Engineer: The site's most distinctive residue is an arginine on a target helix, lying between a tyrosine-bearing loop and a stretch of strands. The target is a bacterial NADPH-dependent 7-cyano-7-deazaguanine reductase, and the design is a 75-residue helical minibinder.

Target sequence: MKLHENLKALGNAGTVYCYDNPDPALLEAFPSPFSVNELNPAGAIGTIHIECPEFTCLCPLTGQPDFAKIVIDYRPDKLCVESKSLKLYLGSFRMFGEFHEAGVNRICNDLVKLLSPISLTVRGEFTPRGGIPFWPTAEYRSP

Starting binder: SRLERSRREIQAEGERLILWMKKNKPGLTNEEILDFLRQLSRHYFRARGFTEAEYAGQVEELQRHWRAVIEALDQ

Modelled complex:
């Protein structure tokens, strides 16, 4: 089964946007070309860097928006995350109140569950309030 | 242009958020919605690499557009 053919985010009529409930079911994956011999005859080791500079959530104490660049680095095993589904998934935080550390940890855990990667790191580069930059990082490495 | 494409995308996202907030957050005032969208649009333009000189006029035009959308929905 081709994962792309089942992707909910690829322009389906009646797409319902979720902004206030981080929902890992929005995430979709596809087979990594690095794990398919016909697509990777040299045996290259794939690493993927994703920057999501439009991330928004809410301060759980004040309800004011918090803004961040989310940086994801991972070494895929068999699966890669589909980019439009990642955009929708990250958009589900936009009106959701959560502390910076908890949000970064949640994103890391949800991506690990979807992808079972060799390694994955999520960093949230939050826009400072009061002049203190606050950049939590969550890191996973497979056993 | 890249700026014009960004403006259209941000405008459409703001329209979706207005509809969502009207349905799901009925306690928000129109000015609270517009202030949130102002902050969000500035963030989106900066994230796409535009300077304030490049986007300031676009943010003001977006504010006028979104106000008109909100007022039409309130009728």
């Amino acid at each position: 089964m081709k994962l792309h053919e089942n992707l909910k985010a690829l322009g389906n009529a009646g797409t319902v946007y979720c902004y206030d409930n981080p929902d890992p079911a929005l995430l979709e994956a596809f087979p990594s070309p690095f794990s398919v011999n016909e697509l990777n005859p040299a045996g290259a080791i794939g690493t993927i860097h994703i920057e999501c500079p439009e991330f928004t959530c809410l301060c759980p104490l004040t309800g004011q928006p918090d803004f961040a660049k989310i940086v994801i680095d991972y070494r895929p095993d068999k699966l890669c995350v589909e980019s439009k589904s990642l955009k929708l998934y990250l958009g589900s935080f936009r009106m959701f109140g959560e502390f910076h550390e908890a949000g970064v940890n949640r994103i890391c855990n949800d991506l690990v569950k979807l992808l079972s990667p060799i390694s994955l790191t999520v960093r949230g580069e939050f826009t400072p309030r009061g002049g203190i930059p606050f950049w939590p990082t969550a890191e996973y490495r497979s056993p | 242009s890249r700026l014009e494409r960004s403006r259209r995308e941000i405008q459409a996202e703001g329209e979706r958020l207005i509809l969502w907030m009207k349905k799901n957050k009925p306690g928000l005032t129109n000015e609270e919605i517009l202030d949130f969208l102002r902050q969000l649009s500035r963030h989106y333009f900066r994230a796409r690499g535009f300077t304030e000189a490049e986007y300031a006029g676009q943010v003001e035009e977006l504010q006028r557009h979104w106000r008109a959308v909100i007022e039409a929905l309130d009728q």

Analyst: That is the target's Arg94. All structures and binding effects here are computed, with nothing measured experimentally. Each mutant is compared with the parent sequence, meaning the best binder so far.

Engineer: The binder's Gln39, on helix 2, rests against target Pro65 and Phe67. What does Q39R do?

Analyst: Predicted affinity is essentially unchanged. Arg39 keeps Pro65 and trades Phe67 for a hydrogen bond to target Gln64, apparently an even exchange. The parent sequence stays.

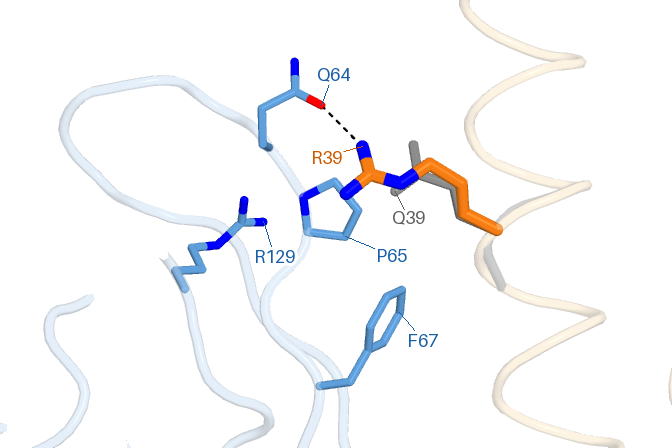
Q39R near target Gln64, Pro65 and Phe67, with the old side chain overlaid in gray, the new one in orange and target residues in blue. Here and below, any dashes link polar atoms that lie close in one sampled model; the description keeps to bonds found in a majority of the models.

Engineer: How about L17S/R48L? Leu17, on helix 1, lies against target Tyr19 and Arg94, while Arg48, on helix 2, forms a salt bridge with target Glu54.

Analyst: This mutant ranks far lower and has no reliable modelled pose. Losing either the nonpolar packing or the charge pair could be responsible.

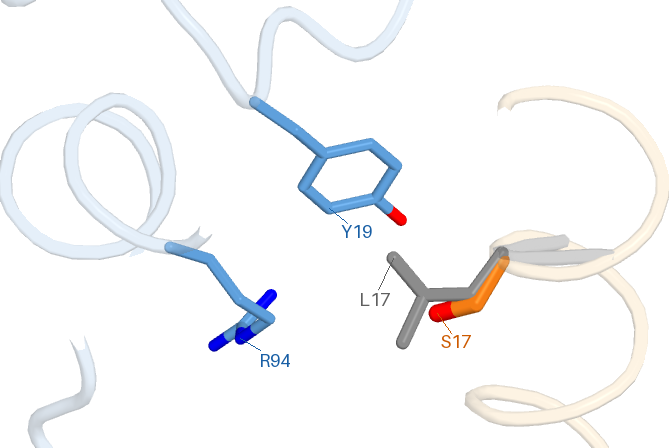
L17S overlaid on the parent pose, beside target Tyr19 and Arg94.

Engineer: In K25E/Y44R, the loop residue Lys25 only grazes target Asp20. Tyr44, on helix 2, contacts target Glu54 and hydrogen-bonds to Arg94.

Analyst: The pair is predicted to bind more weakly. Glu25 finds no lasting contact. Arg44 pairs with Glu54 and hydrogen-bonds to target Thr56, but brings positive charge close to Arg94, while the binder's Leu40 and His43 lose contacts. Repulsion may outweigh the new bonds, though either substitution could contribute.

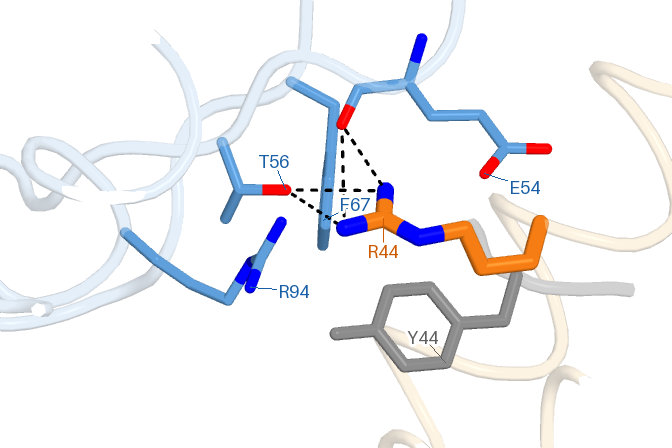
Y44R among target Glu54, Thr56, Phe67 and Arg94.

Engineer: Glu13, on helix 1, makes a salt bridge to target Arg94. What happens with E13F?

Analyst: Predicted affinity falls sharply, and the binder's placement becomes uncertain. Since this substitution is alone, it suggests that the acid facing Arg94 anchors the interface, or that a bulky ring cannot fit there.

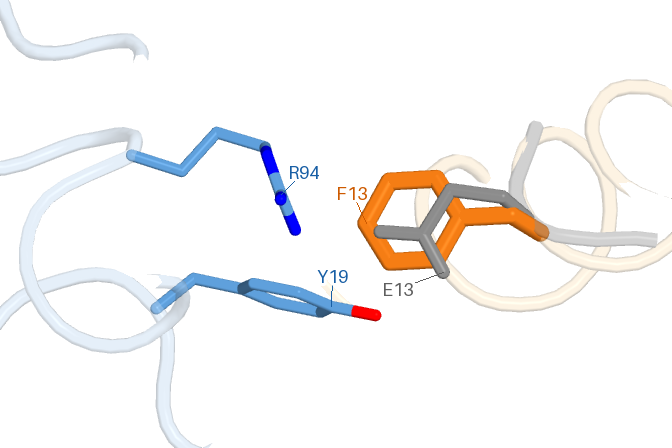
E13F overlaid on the parent pose, near target Tyr19 and Arg94.

Engineer: L40M/R48N changes Leu40, which touches target Thr56 from helix 2, and Arg48, the partner of target Glu54.

Analyst: It is inferior by the score. Met40 merely brushes target Phe67, and Asn48 offers Glu54 a neutral hydrogen bond. The binder's His43 also loses its bond to the backbone of target Phe55. Looser packing and the missing charge pair are both plausible causes.

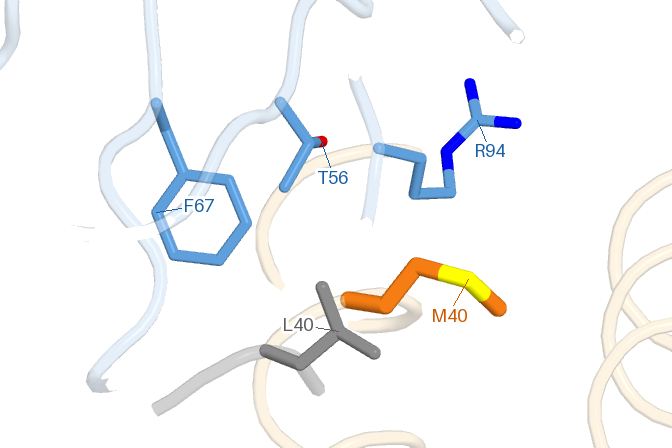
L40M near target Thr56, Phe67 and Arg94.

Engineer: And R16Y/H43F? Arg16, on helix 1, leans on target Tyr17. His43, on helix 2, hydrogen-bonds to the target backbone at Pro53 and Phe55 and packs against Glu54 and Phe67.

Analyst: The mutant ranks about level with the parent sequence and is not kept. Tyr16 makes no steady contact. Phe43 cannot form those hydrogen bonds, but it lies against target Glu54, Thr56 and Phe67, so ring packing may compensate.

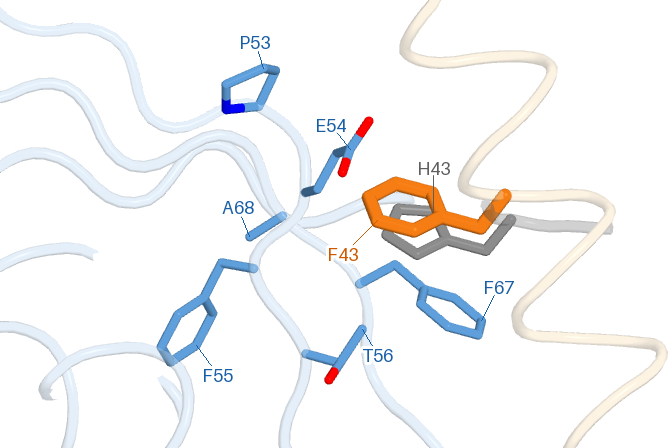
H43F among target Pro53, Glu54, Phe55, Thr56 and Phe67.

Engineer: K25M/H43L replaces that same histidine, along with the lysine at the fringe of target Asp20.

Analyst: This is expected to be a weaker binder. Met25 just reaches target Met95, Leu43 retains only target Phe67, and the binder's Gln39 slips off Phe67. Leucine may cover this surface less well than a flat ring, although its effect is not isolated.

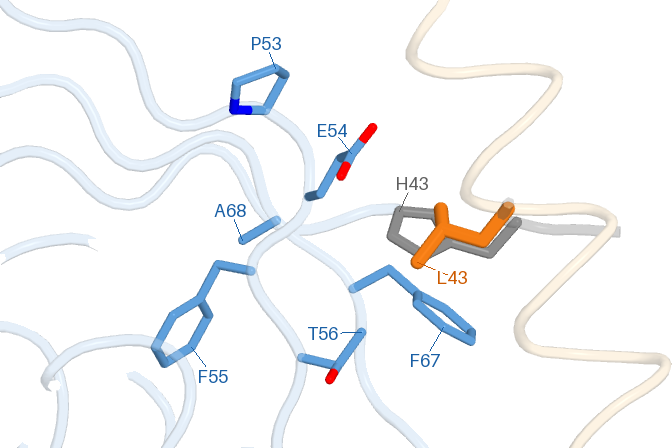
H43L near target Pro53, Glu54, Phe55 and Phe67.

Engineer: What about H43K alone, in place of the ring that bonds to the target backbone?

Analyst: It ranks lower. Lys43 touches target Phe67 and hydrogen-bonds to Thr127, but gives up Pro53, Glu54 and Phe55. A flexible chain seems a poor replacement for a ring here.

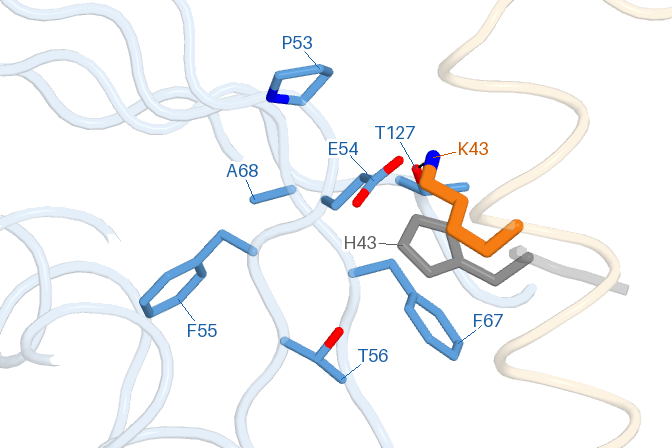
H43K with target Pro53, Glu54, Phe55, Phe67 and Thr127.

Engineer: Phe36, on helix 2, packs against target Pro65 and Met95. How does F36W fare?

Analyst: The score hardly moves, so Phe36 stays. Tryptophan keeps those partners and also reaches target Arg94. There appears to be room for a larger ring, with no clear reward.

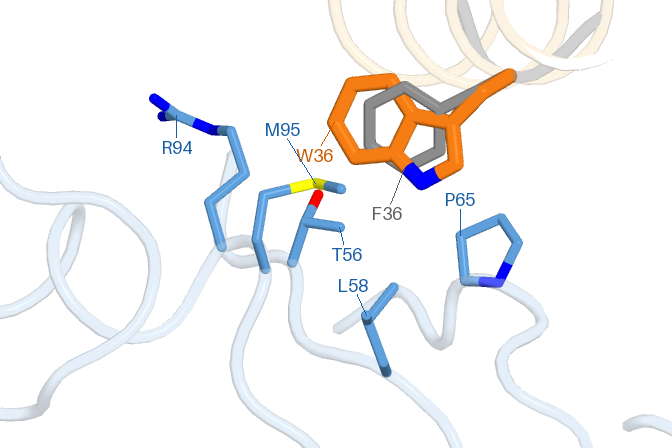
F36W with target Pro65, Arg94 and Met95, the old binder overlaid on the new pose.

Engineer: F36V/Q39V puts valine there and at Gln39, the neighbor of target Pro65 and Phe67.

Analyst: Predicted affinity falls. Val39 preserves the glutamine's packing, but Val36 has no stable partner, and the binder's Met21 leaves target Met95. Despite some contacts gained elsewhere, uncovering the nonpolar Pro65 and Met95 patch is a likely cost.

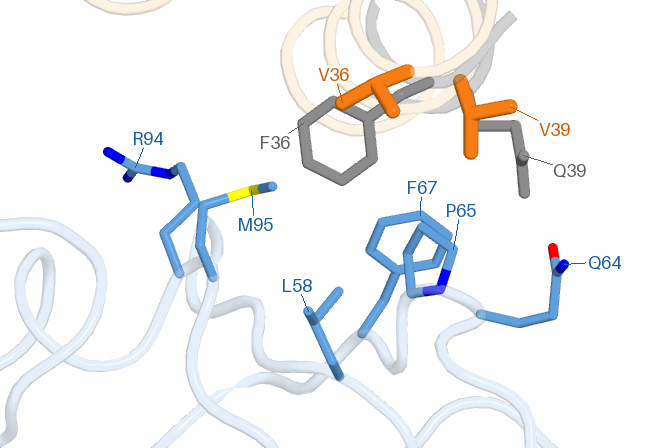
F36V and Q39V near target Pro65, Phe67 and Met95.

Engineer: Arg16 rests on target Tyr17. What comes of R16W?

Analyst: The mutant is predicted to bind more weakly. Yet Trp16 spreads across target Leu10, Thr15, Tyr17 and Tyr19, so the contacts do not explain the result.

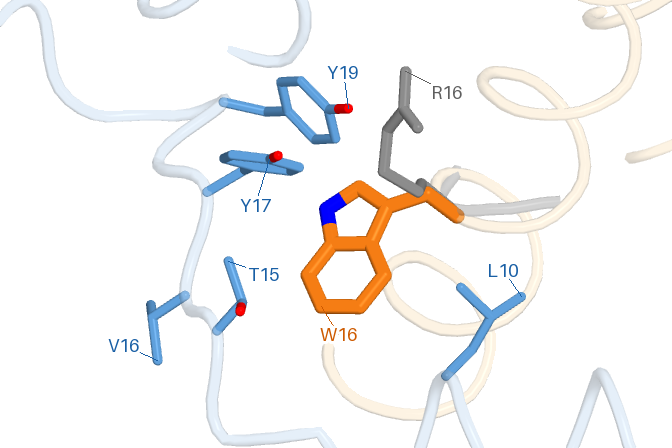
R16W with target Leu10, Thr15, Tyr17 and Tyr19, the old binder overlaid on the new pose.

Engineer: Ala47, on helix 2, sits against target Pro53. And A47R?

Analyst: It is inferior by the score. Arg47 keeps that packing and hydrogen-bonds to the Pro53 backbone, but the binder's His43 loses its bond to target Phe55. The longer side chain may disturb how the helix seats.

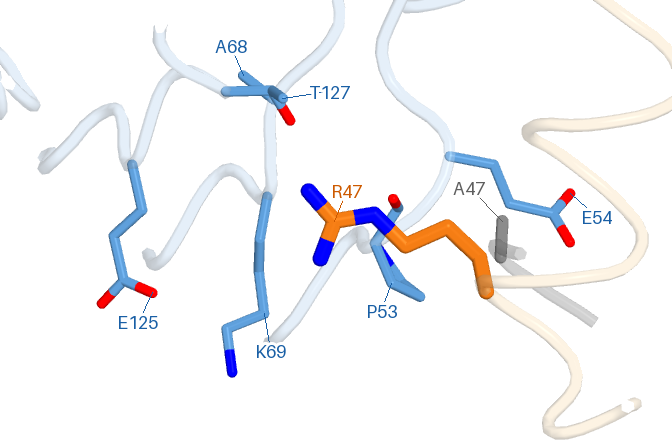
A47R near target Pro53, Glu54 and Lys69.

Engineer: F36V/A47I changes that alanine beside target Pro53 and the ring on target Pro65 and Met95.

Analyst: A weaker binder is expected. Val36 scarcely reaches Met95. Ile47 touches Pro53 and Glu54, while the binder's His43 loses target Glu54 and Phe55. Too little bulk at 36 and too much at 47 would fit the earlier mutants, but they cannot be separated here.

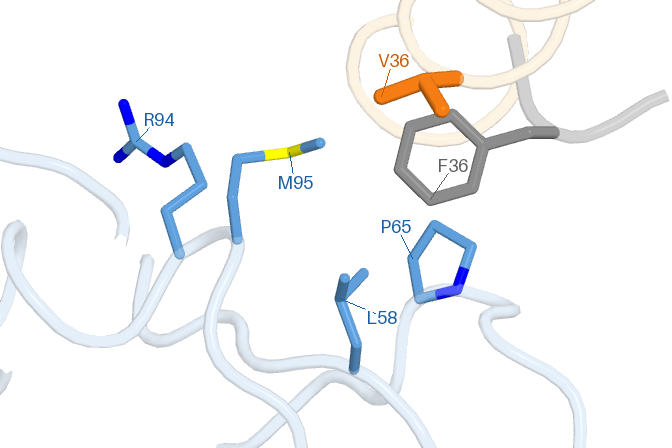
F36V near target Leu58, Pro65 and Met95.

Engineer: Consider W20F/H43Y. Trp20, on helix 1, contacts target Tyr19, Asp20 and Met95, and His43 bonds to the target backbone at Pro53 and Phe55.

Analyst: Predicted affinity rises, and this becomes the parent sequence. Phe20 keeps the tryptophan's partners. Tyr43 hydrogen-bonds to the target backbone at Pro53 and Ala68 and packs on Glu54, Phe67 and Thr127. The binder's Glu13 and Arg16 now touch target Tyr19, and Lys25 settles on Asp20, though Leu40 leaves Thr56. Tyrosine may suit the strands by combining a ring with a hydroxyl, while the smaller Phe20 may let helix 1 sit closer. Neither earns the credit alone.

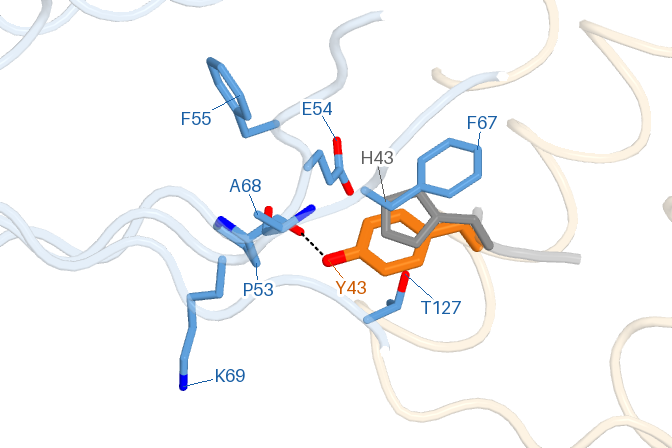
H43Y among target Pro53, Glu54, Phe67, Ala68 and Thr127.

Engineer: In this parent sequence, Tyr44 packs on target Glu54 and hydrogen-bonds to its backbone and to Arg94. What does Y44L give?

Analyst: It is predicted to bind more tightly and is carried forward. Leu44 keeps only the packing on Glu54. The binder's Phe36 gains target Leu58, while its Val69 loses target Leu3. The tyrosine's hydrogen bonds seem dispensable, and a compact, uncharged side chain may seat helix 2 better.

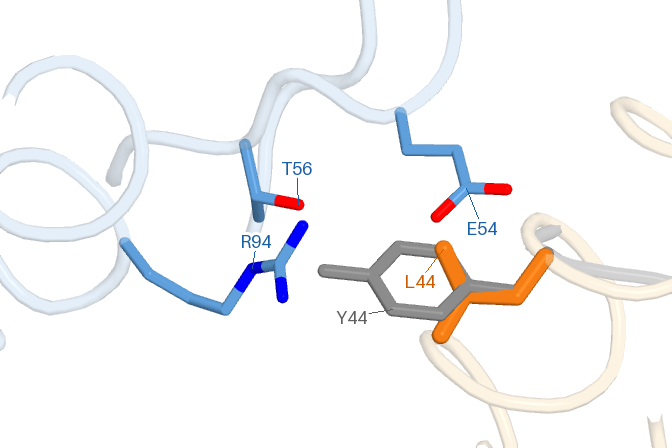
Y44L beside target Glu54, Thr56 and Arg94.

Engineer: F20Y/L40Q alters Phe20, on target Tyr19, Asp20 and Met95, and Leu40, which now lies against target Arg94.

Analyst: This mutant ranks far below the parent sequence. Tyr20 keeps its packing and adds a hydrogen bond to Asp20, but Gln40 only skims target Thr56, Phe67 and Arg94. The binder's Arg16 loses target Tyr19, and Phe36 loses Leu58. A polar amide may fit poorly at the middle of the interface, though the new hydroxyl could share the blame.

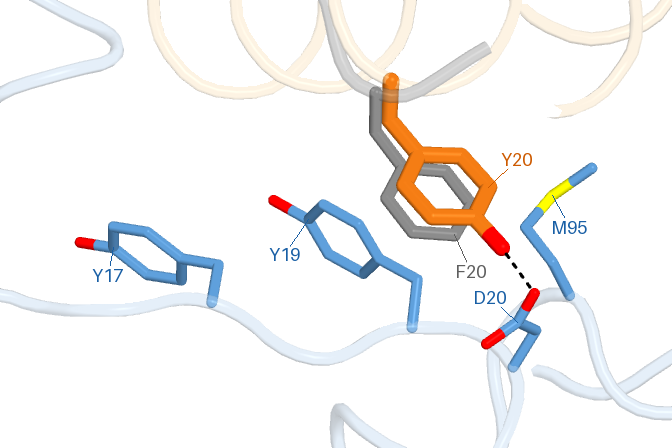
F20Y with target Tyr19, Asp20 and Met95.

Engineer: Val69, on helix 3, has no steady contact with the target. How does V69L compare?

Analyst: Predicted binding is about the same, and Val69 stays. Leucine reaches target Leu3 and Leu7, but this peripheral packing seems to add little.

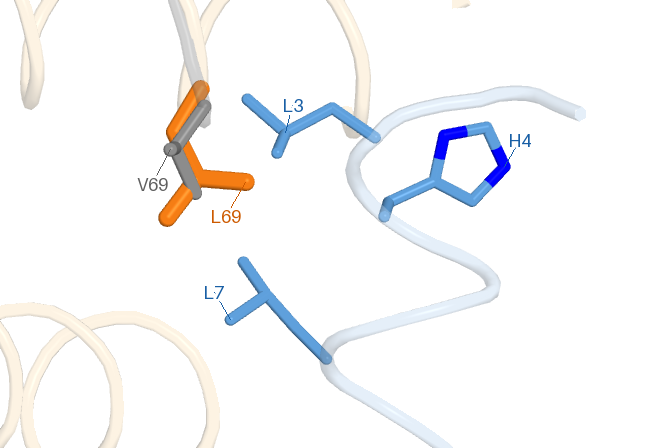
V69L near target Leu3, His4 and Leu7.

Engineer: Take F20Y/Y43H. Phe20 sits on target Tyr19, Asp20 and Met95. Tyr43 bonds to the target backbone at Pro53 and Ala68 and packs on Pro53, Glu54, Phe67 and Thr127.

Analyst: It ranks lower and is set aside. Tyr20 hydrogen-bonds to Asp20 but loses Met95. His43 recovers the bond to target Phe55 while giving up Ala68 and Thr127. Histidine's shorter reach may matter, but with both positions changed that remains an inference.

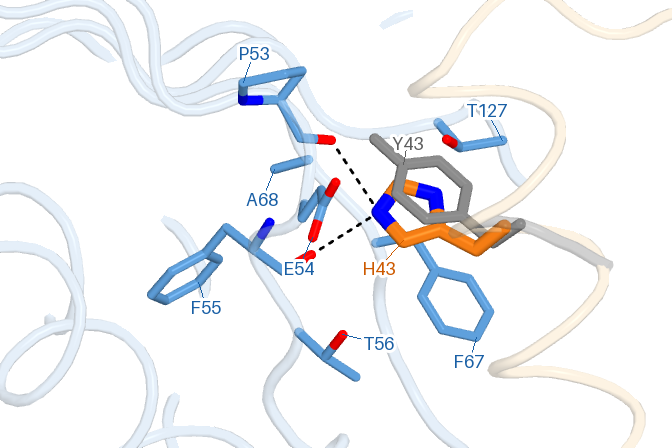
Y43H among target Pro53, Phe55, Phe67, Ala68 and Thr127.

Engineer: Which design comes out best overall?

Analyst: The one carrying W20F/H43Y/Y44L. It is far superior to the start by the score, and its interface is modelled with confidence.

Final binder: SRLERSRREIQAEGERLILFMKKNKPGLTNEEILDFLRQLSRYLFRARGFTEAEYAGQVEELQRHWRAVIEALDQ

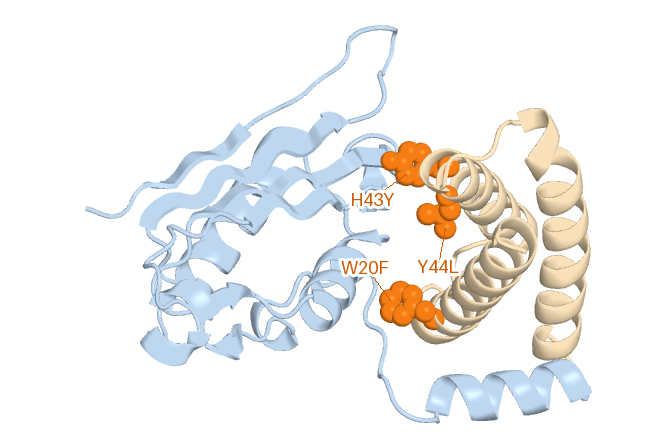
The final complex, with the target in pale blue, the binder in pale orange and side chains that differ from the start as orange spheres.

Engineer: So what does this target want from a binder?

Analyst: On helix 1, the predictions favor Glu13 pairing with target Arg94, Leu17 against Tyr19 and Arg94, and Phe20 across Tyr19, Asp20 and Met95. On helix 2, they favor a large aromatic at 36 over target Pro65 and Met95, Leu40 against Arg94, and Tyr43 reaching the backbone at Pro53 and Ala68. Compact Leu44 and positive Arg48 suit target Glu54, with small Ala47 beside Pro53. The support for positions 17, 20, 36, 40 and 48, and for tyrosine at 43, rests largely on paired substitutions.

The predictions disfavor replacing the acid at 13 with a ring, tryptophan at 16, lysine at 43 and arginine at 47. Less certainly, they argue against valine at 36, glutamine at 40, tyrosine at 20 and positive charge at 44, close to target Arg94. Extra contacts at 39 or 69 bring no clear predicted gain.